The target is a DUF559 domain-containing protein from Paracoccaceae, possibly just one domain of it. Its site spans helices, strands and loops, and mixes charged and hydrophobic side chains.

Target sequence: MRQDPRQTHDARLLRQNLVLAEQALWQALRNRGLGGLKFRRQAPIGAFIVDFLCVERRLILEIDAVSPPARAAWLKAQGFRLLHLQPTAILTNLPGCLQHLAQELSL

We start from a 76-residue minibinder: MPELAERRTDRELMALFREEQRVAQRLARRYGLSEEETQLGKDEFRDTYPDSDDMPPEEVFRLLRETFREFARRVR

Predicted complex (target, then binder):
Amino acid sequence: MRQDPRQTHDARLLRQNLVLAEQALWQALRNRGLGGLKFRRQAPIGAFIVDFLCVERRLILEIDAVSPPARAAWLKAQGFRLLHLQPTAILTNLPGCLQHLAQELSL
Amino acid sequence: MPELAERRTDRELMALFREEQRVAQRLARRYGLSEEETQLGKDEFRDTYPDSDDMPPEEVFRLLRETFREFARRVR
Repeated sequence: MRQDPRQTHDARLLRQNLVLAEQALWQALRNRGLGGLKFRRQAPIGAFIVDFLCVERRLILEIDAVSPPARAAWLKAQGFRLLHLQPTAILTNLPGCLQHLAQELSL
Repeated sequence: MPELAERRTDRELMALFREEQRVAQRLARRYGLSEEETQLGKDEFRDTYPDSDDMPPEEVFRLLRETFREFARRVR
């Protein structure tokens, strides 16, 4: 009665897509799979946890459309570049996402 | 017009879920949980509160903190 079945269903699909996108991207990045670069999952930086971190290139990858402005500003002030990837882009065109990343990383 | 509150948009749902993930990861770090244990804690939260998508965000985060605290005590 309190819940809207369509919203609950939509939320489950969104969560599922985020999980699948994270897994897909990690399989491509793990073990130095992109240009020999080391990526870490769920990496701590100060008080924040970021989805993927490449320390060597000072790059943070986030799978979502939105980051709180204060979080984004603080991470950038620490010298990191933030790049956001959409879950659907990862799930439907991972090669294109990786090509974009390679360009951003001068690989 | 006495219109009911609109459903959350996909953008709002995504933002809330992303924040839930960030809070859970901070709690996992605080309690020294492994990656596997952290996922189990997240699964327990979702199983315990299937209606969380309809809750105010502050209530969701409070319940998430409580879930992880109790979970961490059990897996010590």

Binder helix 1 runs past target A11, L14, R15 and L18, crosses an acidic patch formed by target D51, E62 and D64, and reaches target I49. Every structure and outcome here is computed rather than measured, with effects judged by comparing predicted interfaces. Each mutant is compared with the parent sequence, meaning the best design so far, and all mutations are in the binder.

## Mutant 1

R8A+L13E+R22Y likely makes a far poorer binder than the parent sequence. In the parent, binder R22 forms salt bridges with target E62 and D64, while binder L13 rests against target Q7, A11 and L14. The mutant cannot be placed reliably, so we can only infer that removing one charge and putting another on a partly hydrophobic surface is costly.

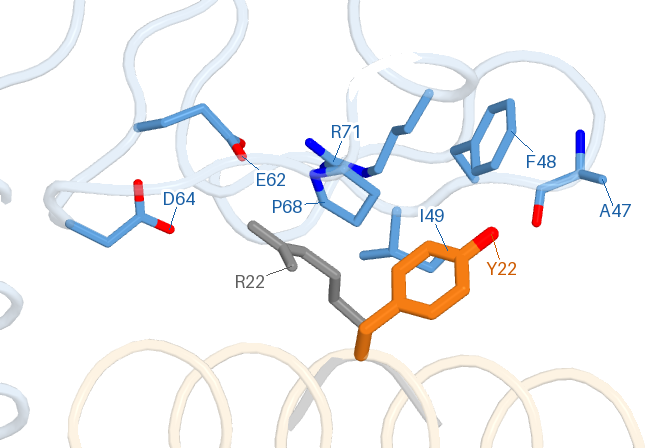
R22Y overlaid on the parent pose near target E62, D64 and R71, with the old side chain gray, the new one orange and target residues blue. In every panel, a dashed line is a polar contact in that particular model; the discussion ignores those that don't recur across predictions.

## Mutant 2

When F17M+R46Q is applied, contact with the target is predicted to weaken. Binder F17 originally lies against target R15 and L18, and binder R46 also meets R15. Glutamine would remove a like-charge pairing, but any benefit seems outweighed. With no dependable pose, the cause stays open.

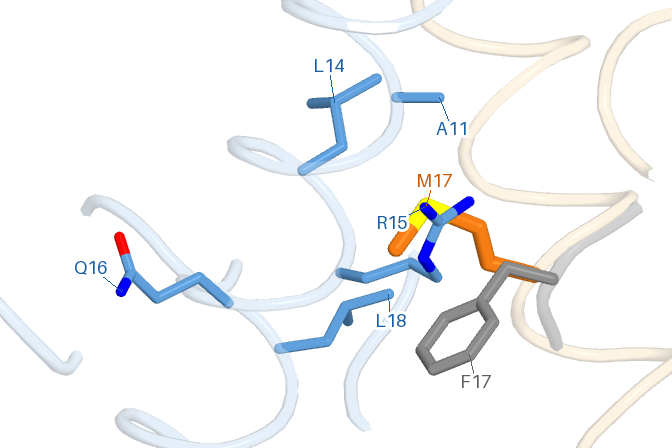
F17M overlaid on the parent pose, beside target L14, R15 and L18.

## Mutant 3

Here is what Q25D+P50T does: it lowers predicted affinity. In the parent, binder Q25 sits against target Q42 and I49, while binder P50 only grazes target Q3. The mutant's placement is uncertain, but a short, charged aspartate plausibly makes a poor neighbour for isoleucine.

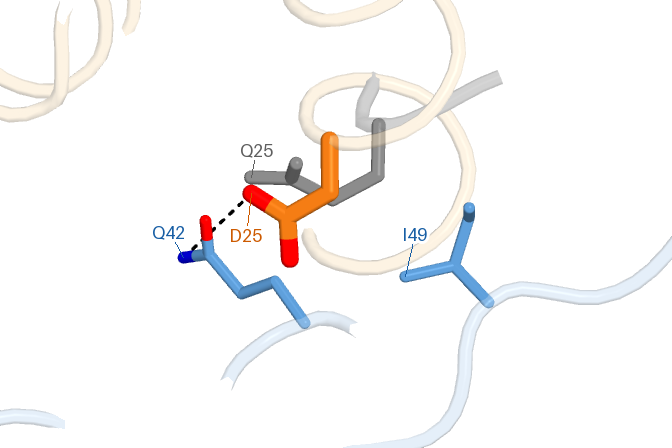
Q25D with target Q42 and I49.

## Mutant 4

The predicted effect of F17E+R22A is that binding gets much weaker. No convincing complex emerges. Alanine cannot keep the salt bridges to target E62 and D64, and glutamate brings charge to where a ring met target L18. Either could account for the loss.

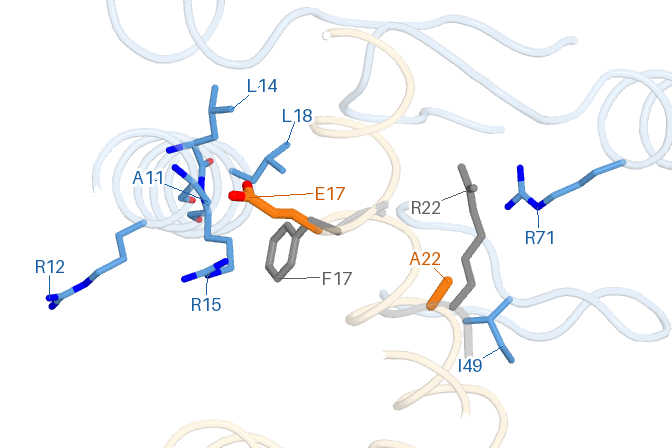
F17E+R22A overlaid on the parent pose, with target R15, L18, I49 and R71.

## Mutant 5

Note that F17M+E19L is expected to weaken the complex greatly. In the parent, binder E19 only brushes target P68, while the ring of binder F17 lies beside target R15 and L18. A flexible methionine may fit that surface less well, but there is no reliable pose to explain the loss. The starting design remains the parent sequence.

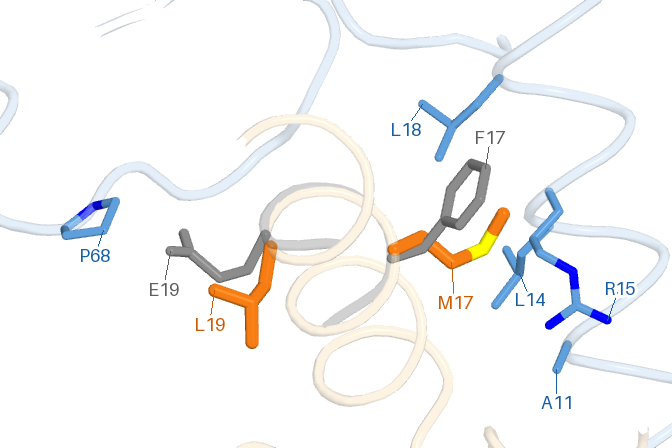
F17M+E19L overlaid on the parent pose, with target R15, L18 and P68.

## Mutant 6

It would seem that F17I+R29F leaves predicted affinity far higher. Binder I17 keeps contact with target R15 and trades L18 for A11 and L14, suggesting that a compact, branched side chain fits this helix face. Binder F29 retains target P44 and adds hydrophobic contact with I49. Binder E20 also gains a salt bridge to target R15. We cannot divide the credit, and both mutations are carried forward.

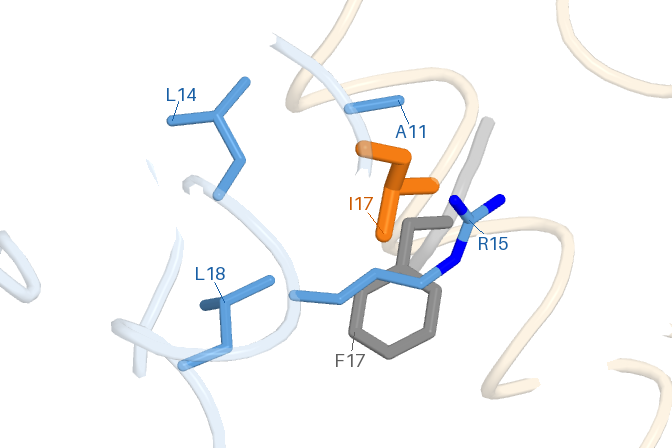
F17I with target A11, L14, R15 and L18.

## Mutant 7

R8E+L13F likely gives a far poorer binder. Binder position 8 loses its backbone hydrogen bond to target Q7, and binder F13 keeps target Q7, A11 and L14 but not D10. The pose shifts, and binder R22 loses its salt bridge to target D64. The bulkier ring or the reversed charge may displace the helix.

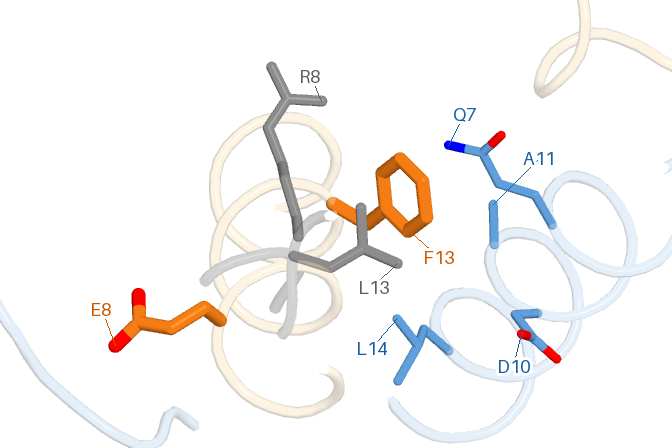
R8E+L13F with target Q7, D10, A11 and L14.

## Mutant 8

With R18K+F29R, predicted binding should persist about unchanged. Binder K18 keeps the salt bridge to target D51 and the hydrogen bond to the backbone of target I63, though not the bridge to D64. Binder R29 touches target P44 but not I49. Lysine seems an adequate substitute and the ring dispensable, although opposing effects could cancel. The parent sequence stays.

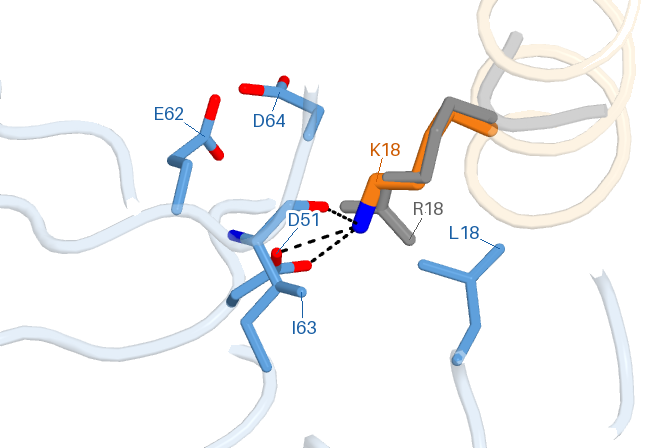
R18K with target D51, I63 and D64.

## Mutant 9

R18L+D51P+D54G sharply lowers predicted affinity. Leucine cannot reproduce the salt bridges from binder R18 to target D51 and D64. In the parent, binder loop residue D54 has hydrogen bonds to target Q3, D4 and Q7, and proline and glycine may reshape that loop. These are inferences, since the mutant finds no trustworthy pose.

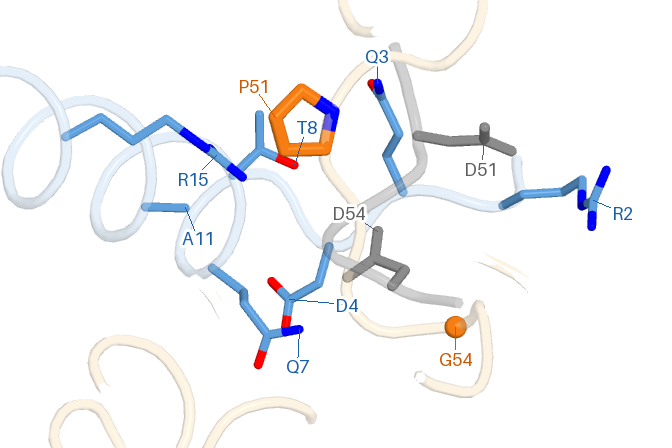
D51P+D54G overlaid on the parent pose, near target Q3, D4 and Q7.

## Mutant 10

R18K+R46V+D54K is predicted to give stronger binding. Binder K18 still holds target D51 and I63. Binder V46, in helix 2, touches target R15 without the former like-charge pairing, and binder K54 lies against target D4 and hydrogen bonds to T8. Better charge matching may explain the gain, even though binder D53 loses its bridge to target R15. All three mutations are carried forward.

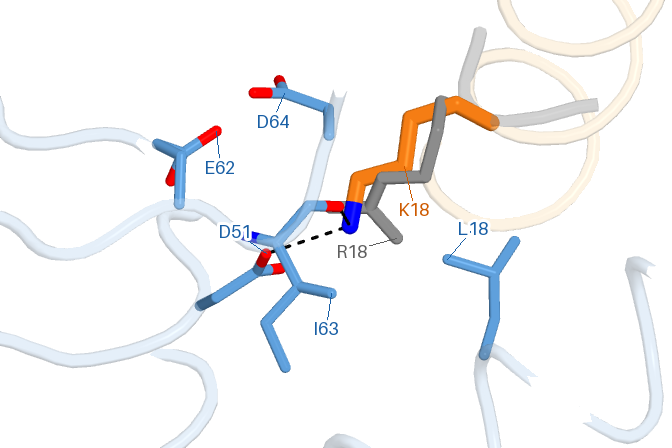
R18K beside target D51, E62, I63 and D64.

## Mutant 11

Q25I+E35D+D51N is expected to leave the complex about as stable as before. Binder I25 still meets target Q42 and I49, binder D35 preserves the salt bridge to target R41, and binder N51 remains peripheral. The same contacts survive with different side chains, and we keep the parent sequence.

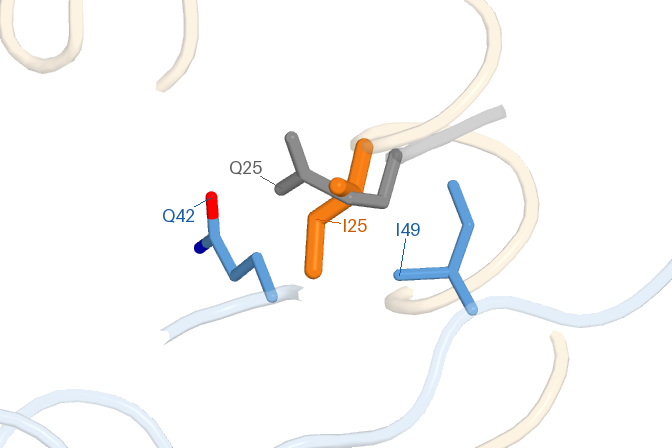
Q25I with target Q42 and I49.

## Mutant 12

It would seem that E35L+V46Q leaves modelled affinity lower. Binder L35 still touches target R41 but cannot pair with its charge, while binder Q46 stays against target R15. The missing salt bridge is the simplest explanation, though neither mutation is tested alone.

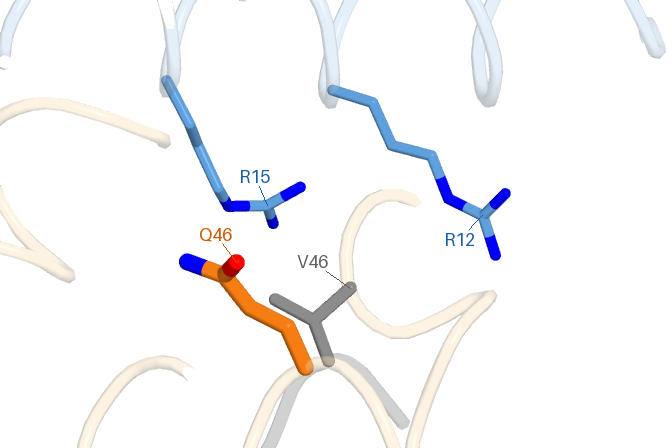
V46Q with target R12 and R15.

## Mutant 13

K18F+Q25A+P50A likely yields a poorer binder. Binder F18 lies against target L18, D64, A65 and V66, but gives up the polar links to target D51 and I63. Binder A25 no longer reaches target Q42, and binder R22 loses its bridge to target E62. Added packing apparently fails to repay these losses.

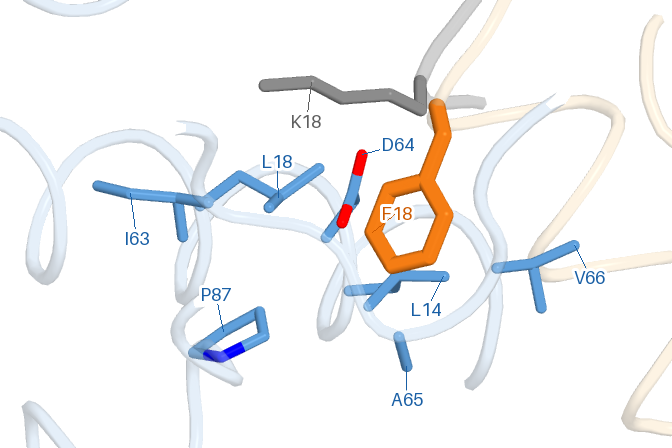
K18F with target L18, D64, A65 and V66.

## Mutant 14

When L13S+E20M+R26E is applied, predicted binding weakens greatly. Binder S13 makes almost no contact, and binder M20 loses the salt bridge to target R15. Binder E26 gains one to target R71, but the pose shifts and binder E35 loses its bridge to target R41. One attractive new contact need not improve a whole interface.

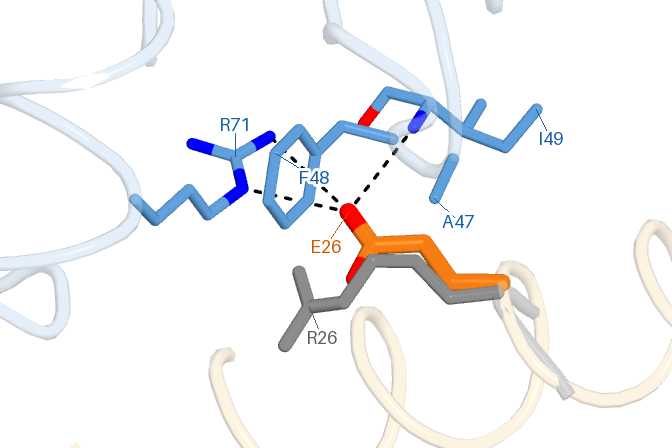
R26E near target F48, I49 and R71, with the parent binder overlaid on the new pose.

## Mutant 15

Here is what K18D+E20M does: it lowers predicted affinity steeply. The mutant has no well-defined placement. Aspartate would face target D51 and D64 with a repelling charge, and methionine cannot pair with target R15, so both mutations plausibly contribute.

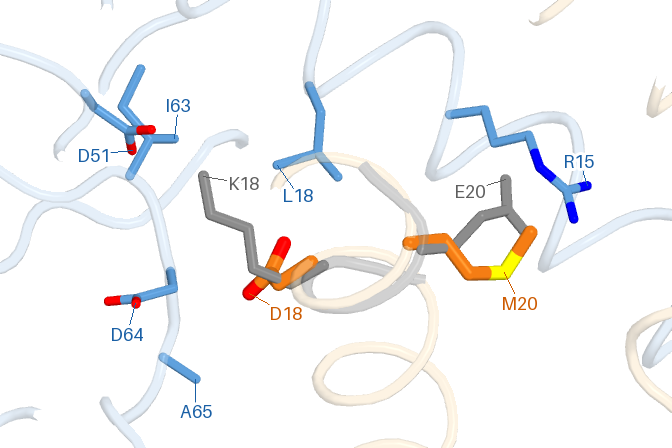
K18D+E20M overlaid on the parent pose, with target R15, D51 and D64.

## Mutant 16

The expected effect of Q21F+K42R is that binding gets stronger. Binder Q21 only skims target R15 and L18, whereas F21 settles against both and adds V19. Binder R42 makes just a glancing new contact with target V19, so the ring is the more plausible contributor, though it is not isolated. Both mutations are kept.

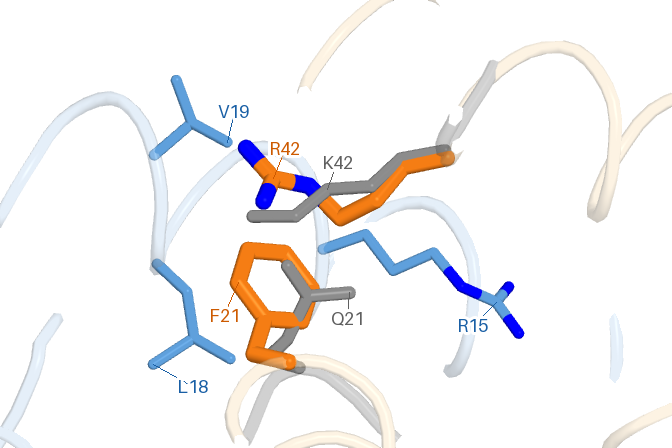
Q21F+K42R with target R15, L18 and V19.

## The design and its lessons

The best design carries F17I+R18K+Q21F+R29F+K42R+R46V+D54K and is predicted to bind far better than the start.

Its sequence: MPELAERRTDRELMALIKEEFRVAQRLAFRYGLSEEETQLGRDEFVDTYPDSDKMPPEEVFRLLRETFREFARRVR

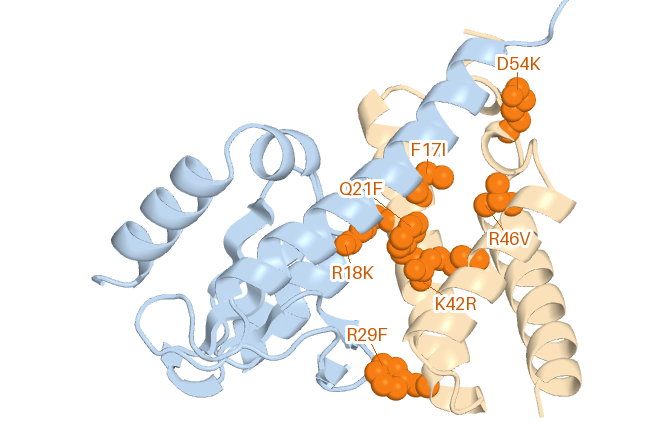
The whole final complex, with the target pale blue, the binder pale orange and side chains that differ from the start as orange spheres.

The predictions favor a binder helix 1 that matches hydrophobic and charged patches in turn. Binder L13, I17 and F21 cover the target helix from Q7 to V19. Lysine or arginine at binder position 18 and arginine at 22 meet the acidic patch, while glutamine or isoleucine at 25 lies against target I49, as does binder F29. Acidic side chains at binder positions 20 and 35 pair with target R15 and R41, and valine at 46 avoids like-charge repulsion.

The predictions disfavor removing the positive charge at binder position 18 or 22, removing the negative charge at 20 or 35, and placing polar or bulkier residues at 13. Because every mutant combines several mutations, these preferences remain inferences about individual positions.